Side-chain replacements in a minibinder against a putative arsenate reductase

The target is a putative arsenate reductase: MSADSTTKFGFVCVQNAGRSQMSTAFAERERERRDLEDSVEILTGGTHPADHVHEEVVEVMGEEGFDLSERTPREVSTDELESCDIVATMGCSTLELDAETVDVRDWALDDPDGQEMEQVREIRDDIEQRVVDLFDEFNPDD

The starting minibinder is: SEEEERERRLREYRMKLVQEGIKFFREEFRPVMKKWKERYGLTSAEKARIYKAANKTFRQSLYRALKRAETPEEQYRVFEEHKRILERVMRALQ

All structures here are computed rather than measured, as is every verdict on whether a replacement strengthens, weakens or preserves binding.

Q: With the starting design as the template, what happens on changing binder Ile22 to Tyr and Tyr51 to Glu?

A: Predicted affinity falls. Ile22, in helix 1, only grazes target Asp103 and Arg105, while Tyr51, in helix 2, hydrogen-bonds to target Glu137 and rests against it and Phe138. The mutant cannot be placed reliably on the target. Glu51 may be repelled by Glu137, but either replacement could be responsible.

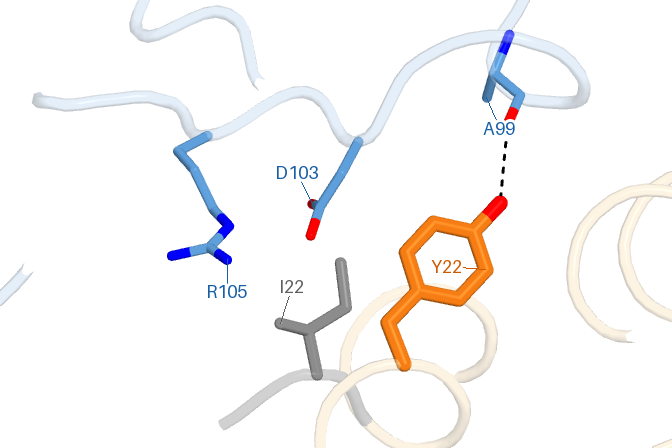
Ile22 to Tyr near target Ala99, Asp103 and Arg105, with the old side chain gray, the new one orange and target residues blue. Each close-up shows one of several predicted models, with close polar atoms joined by dashes; the text goes by what most predictions agree on, which may be fewer bonds.

Q: What about Tyr51 to Lys with Arg59 to Trp, both in the binder's helix 2?

A: The pair is predicted to be damaging, and no dependable complex emerges. Lysine could complement target Glu137 in charge, but has no ring for packing. Tryptophan probably cannot reproduce Arg59's hydrogen bonds to the backbone of target Ala99 and Glu100.

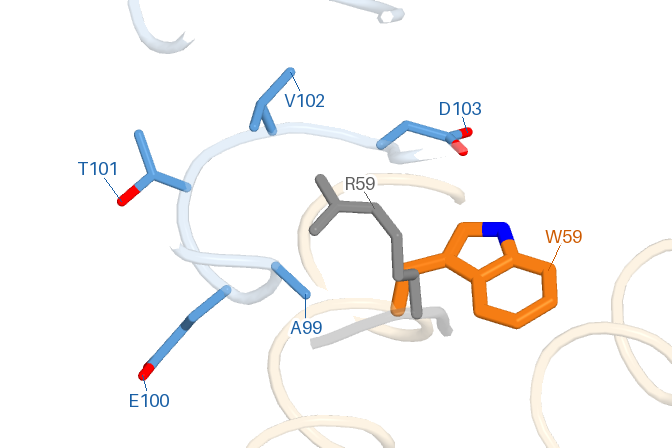
Arg59 to Trp, overlaid on the template's pose, beside target residues Ala99 through Asp103.

Q: How does the binder fare with Tyr51 to Val and Arg64 to Lys?

A: Predicted affinity falls, and the binding mode is uncertain. Lysine keeps the charge that Arg64 uses in a salt bridge to target Glu100, whereas valine has neither tyrosine's reach nor its hydroxyl. Position 51 is thus the likelier cause, though this mutant does not isolate it.

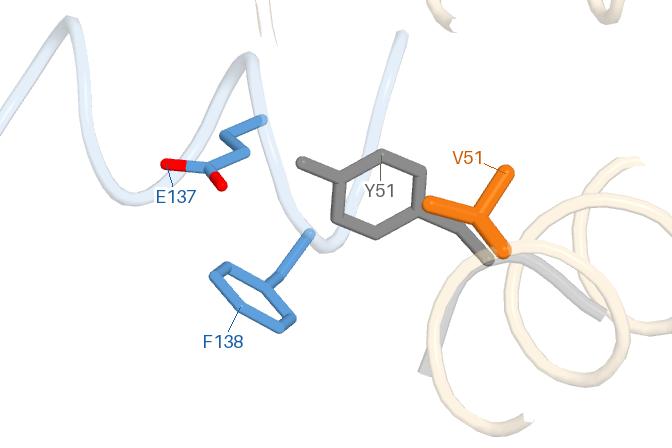
Tyr51 to Val, overlaid on the template's pose, beside target Glu137 and Phe138.

Q: What does binder Arg59 to Pro do alone?

A: It is predicted to be damaging, leaving no trustworthy placement on the target. Proline cannot donate arginine's hydrogen bonds to the target loop at Ala99 and Glu100, and it may also bend helix 2.

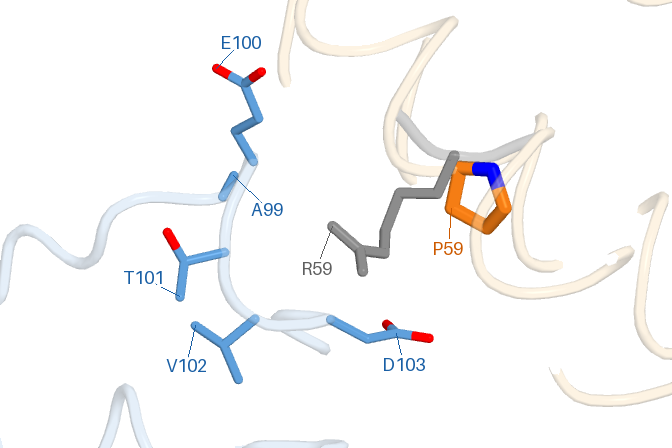
Arg59 to Pro, overlaid on the template's pose, beside target residues Ala99 through Asp103.

Q: What follows from Ser44 to Ala and Tyr51 to Trp in the binder's helix 2?

A: Predicted affinity rises, and this mutant becomes the template. Ser44 only brushes target Pro140 and Asp142, and Ala44 has no lasting contact, though alanine generally favors a helix. Trp51 still lies against target Glu137 and Phe138, now hydrogen-bonding to the Glu137 backbone, and binder Arg49 settles against target Asp4. Neither replacement can be credited separately.

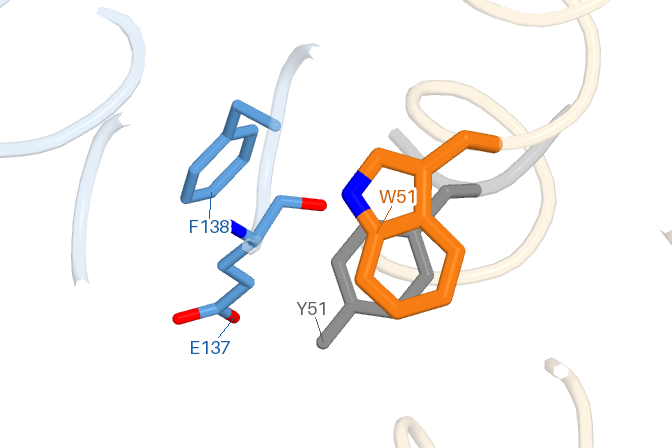
Tyr51 to Trp beside target Glu137 and Phe138.

Q: And Ile22 to Met, in the binder's helix 1?

A: This is predicted to be advantageous and is carried forward. Met22 itself only skims target Asp103. The gains appear elsewhere: binder Met33 meets target Pro140, binder Lys47 hydrogen-bonds to target Asn139, and binder Trp51 reaches target Ile86. The flexible, unbranched side chain may let the helices seat differently.

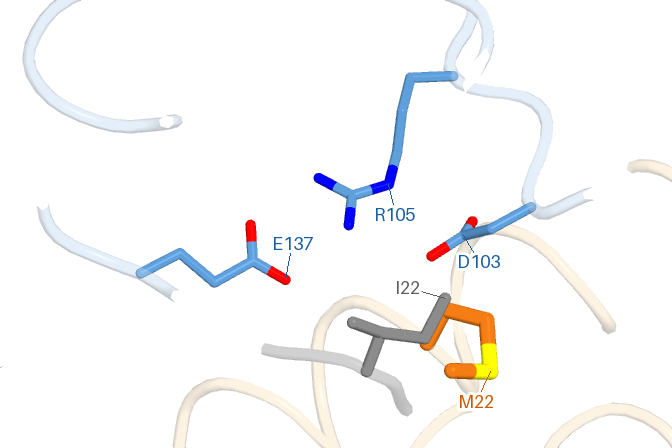
Ile22 to Met near target Asp103, Arg105 and Glu137.

Q: What comes of changing binder Met22 to Tyr and Ala44 to Phe?

A: Predicted affinity falls sharply. Tyr22 hydrogen-bonds to the backbone of target Ala99, and Phe44 nestles among target Leu36, Ser39, Val40, Phe138 and Asn139. However, binder Met15, Met33 and Arg49 lose their packing against target Ala99, Pro140 and Asp4, respectively. The bulky rings may gain local contacts at the expense of the overall fit.

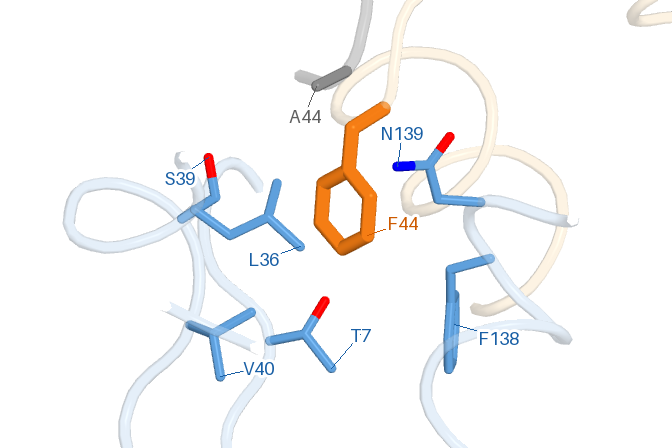
Ala44 to Phe among target Leu36, Ser39, Val40, Phe138 and Asn139.

Q: What is the effect of binder Trp51 to Tyr?

A: Predicted affinity rises, so Tyr51 joins Met22 and Ala44 in the template. Tyrosine gives up tryptophan's packing against target Thr7 and Ile86, keeps Glu137 and Phe138, and restores a hydrogen bond to Glu137. That bond may be worth more than a larger ring, which also suggests that the earlier paired gain owed more to Ala44.

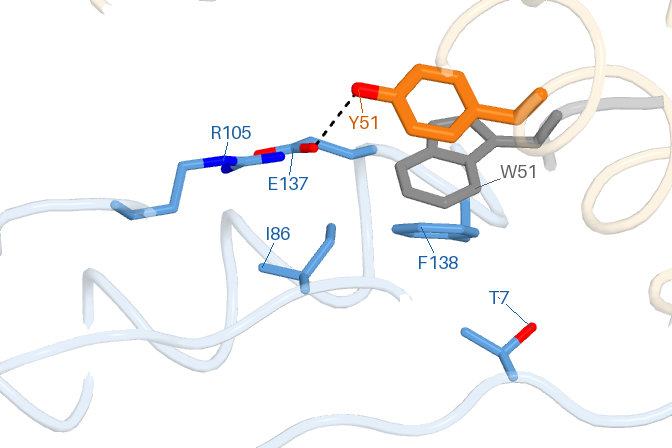
Trp51 to Tyr among target Thr7, Ile86, Arg105, Glu137 and Phe138.

Q: How about Gln60 to Glu, in the binder's helix 2?

A: It is predicted to be severely damaging. Gln60 lies against target Glu100 and hydrogen-bonds to its backbone, while Glu60 hardly reaches it. Despite its similar shape, glutamate lacks the amide donor and is probably repelled by Glu100.

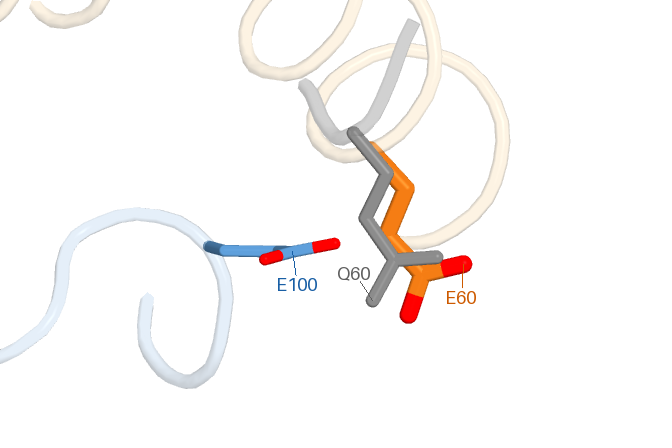
Gln60 to Glu beside target Glu100.

Q: What do Arg49 to His and Arg64 to Tyr do in the same helix?

A: Predicted affinity falls steeply. Position 49 has only glancing contact with target Asp4 either way. Tyr64 packs against target Glu100 and hydrogen-bonds to it, but the arginine's salt bridge is gone. Losing that charge pair is a plausible cause, although His49 may contribute.

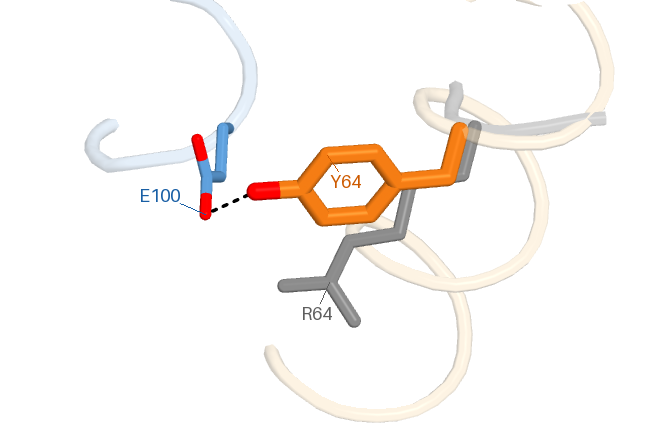
Arg64 to Tyr beside target Glu100.

Q: What happens with Met15 to Val and Arg26 to Tyr, in the binder's helix 1?

A: The pair is predicted to be tolerated, with affinity about level, and the template is unchanged. The shorter Val15 largely lets go of target Ala99. Tyr26 keeps the packing against target Glu137 while removing a positive charge near target Arg105, so losses and gains may cancel.

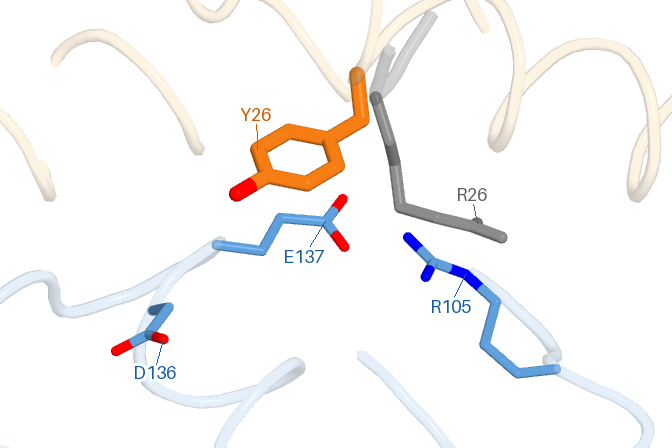
Arg26 to Tyr near target Arg105, Asp136 and Glu137.

Q: And Phe24 to Val, in the same helix?

A: Predicted affinity falls. Neither side chain keeps contact with the target, and although binder Lys52 slips off target Phe138, the contacts offer little explanation. Phenylalanine may support the binder's own fold.

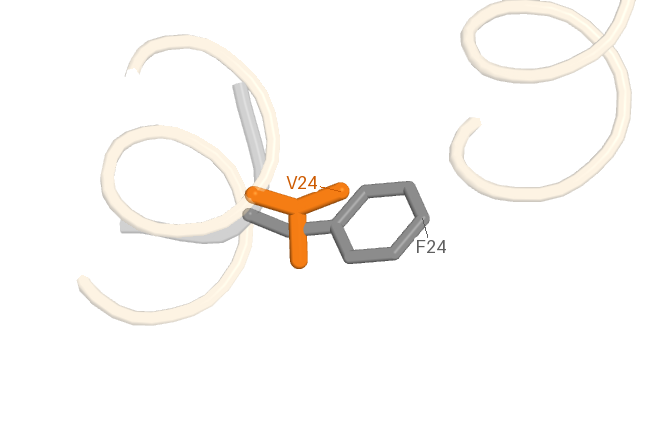
Phe24 to Val, with no target residue close enough to be drawn.

Q: How does the binder respond to Lys37 to Met in helix 1 and Lys52 to Arg in helix 2?

A: The combination is predicted to be highly damaging. Met37 forfeits a salt bridge to target Asp141. Arg52 hydrogen-bonds to target Thr7 and the backbone of Asp4 and Thr6, but abandons lysine's salt bridge to Asp85 and its packing against Phe138. The new hydrogen bonds apparently cannot repay the lost charge pairs.

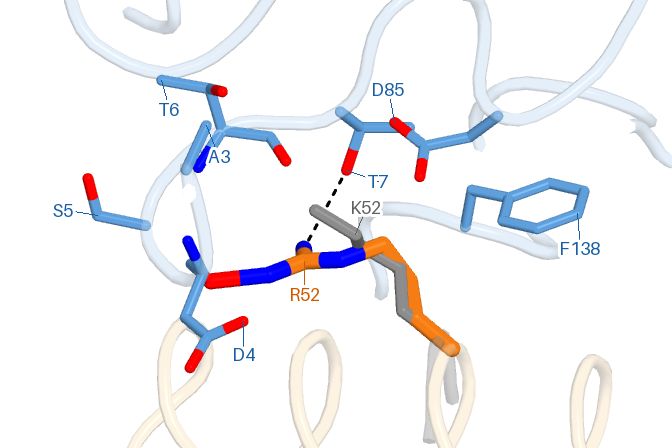
Lys52 to Arg among target Asp4, Thr6, Thr7, Asp85 and Phe138.

Q: What about Asn55 to Ala, in the binder's helix 2?

A: Predicted affinity falls a long way. Asn55 hydrogen-bonds to Asp103 on a target strand, whereas alanine has no polar group and holds no contact. As this is a lone replacement, that bond is probably important.

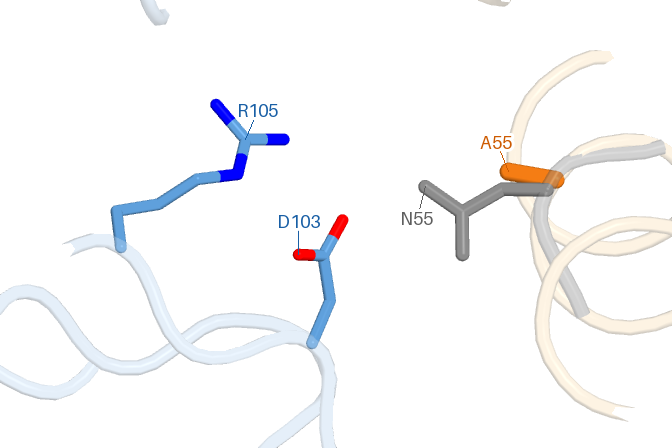
Asn55 to Ala near target Asp103 and Arg105.

Q: What results from Lys47 to Glu and Arg49 to Ala, also in helix 2?

A: Together they are predicted to be advantageous, and both enter the template. Glu47 hydrogen-bonds to target Asn139, where lysine was just resting against it, and Ala49 sheds only a faint contact with target Asp4. The new bond, or less crowding of positive charge along the helix, could explain the gain.

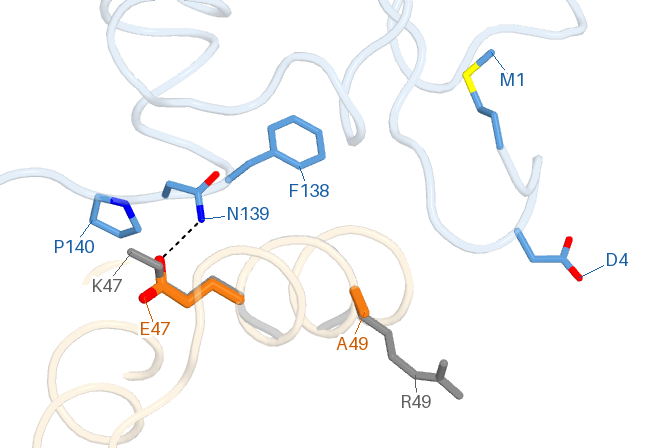
Lys47 to Glu and Arg49 to Ala near target Asp4, Phe138, Asn139 and Pro140.

Q: What does binder Tyr51 to Trp do on this template?

A: It is predicted to be strongly damaging. Tryptophan adds packing against target Ile86 but loses the hydrogen bond to Glu137. This agrees with the earlier reverse replacement and again points to the value of tyrosine's hydroxyl.

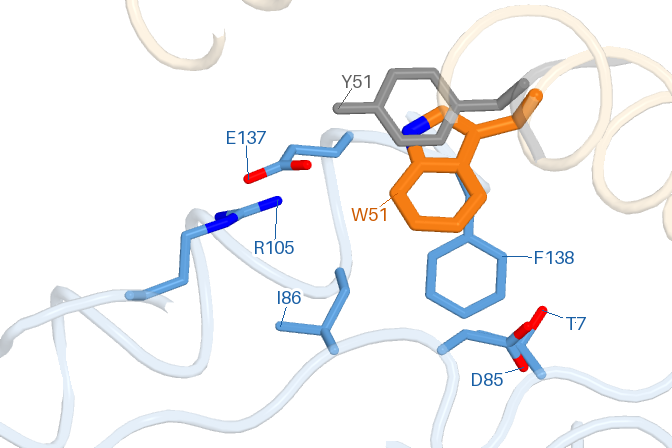
Tyr51 to Trp among target Thr7, Ile86, Glu137 and Phe138.

Q: How do binder Lys34 to Arg, in helix 1, and Asn55 to Asp fare?

A: Predicted affinity falls greatly, and no reliable bound arrangement is found. Lys34 leans on target Pro140, and arginine at least preserves its charge. Asp55 would set a carboxylate against target Asp103 in place of a hydrogen-bond donor, making it the more likely cause.

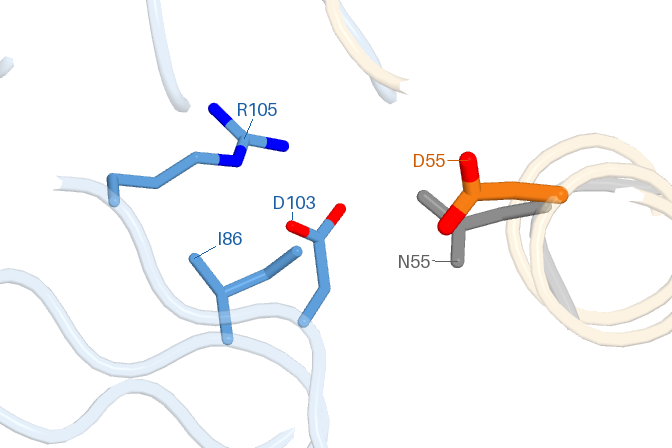
Asn55 to Asp, overlaid on the template's pose, near target Ile86, Asp103 and Arg105.

The best design overall carries Ile22 to Met, Ser44 to Ala, Lys47 to Glu and Arg49 to Ala: SEEEERERRLREYRMKLVQEGMKFFREEFRPVMKKWKERYGLTAAEEAAIYKAANKTFRQSLYRALKRAETPEEQYRVFEEHKRILERVMRALQ

Its predicted affinity is far above that of the start, and its interface is modelled with confidence.

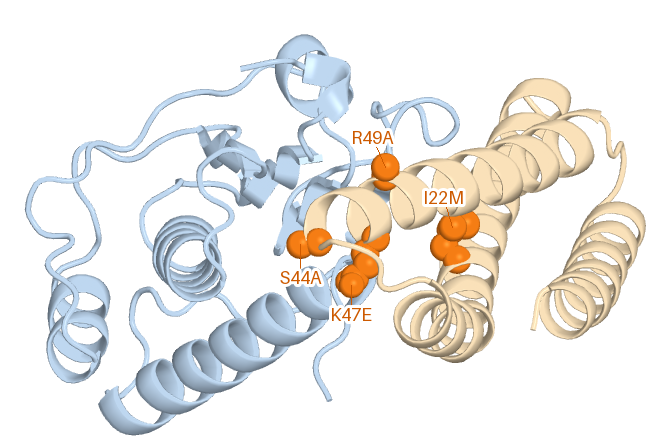
The whole final complex, with the target pale blue, the binder pale orange and side chains that differ from the start as orange spheres.

The predictions favor a binder whose helix 2 offers hydrogen-bond donors and well-placed positive charges to a largely acidic surface. Position 51 does best as tyrosine, its ring against target Phe138 and its hydroxyl available to Glu137. Binder Asn55 and Gln60 supply neutral amides for target Asp103 and the Glu100 backbone. Binder Arg59 grips the backbone of target Ala99 and Glu100, while binder Lys52 and Arg64 pair with target Asp85 and Glu100, though the evidence for those salt bridges comes from paired replacements.

Around this core, the predictions favor a flexible Met22, a small Ala44, Glu47 together with Ala49, and keeping Phe24 away from the interface. They argue against acidic side chains at binder positions 51, 55 and 60, proline at 59, bulky rings at 22 and 44 together, and trading a well-placed hydrogen bond or salt bridge for extra packing.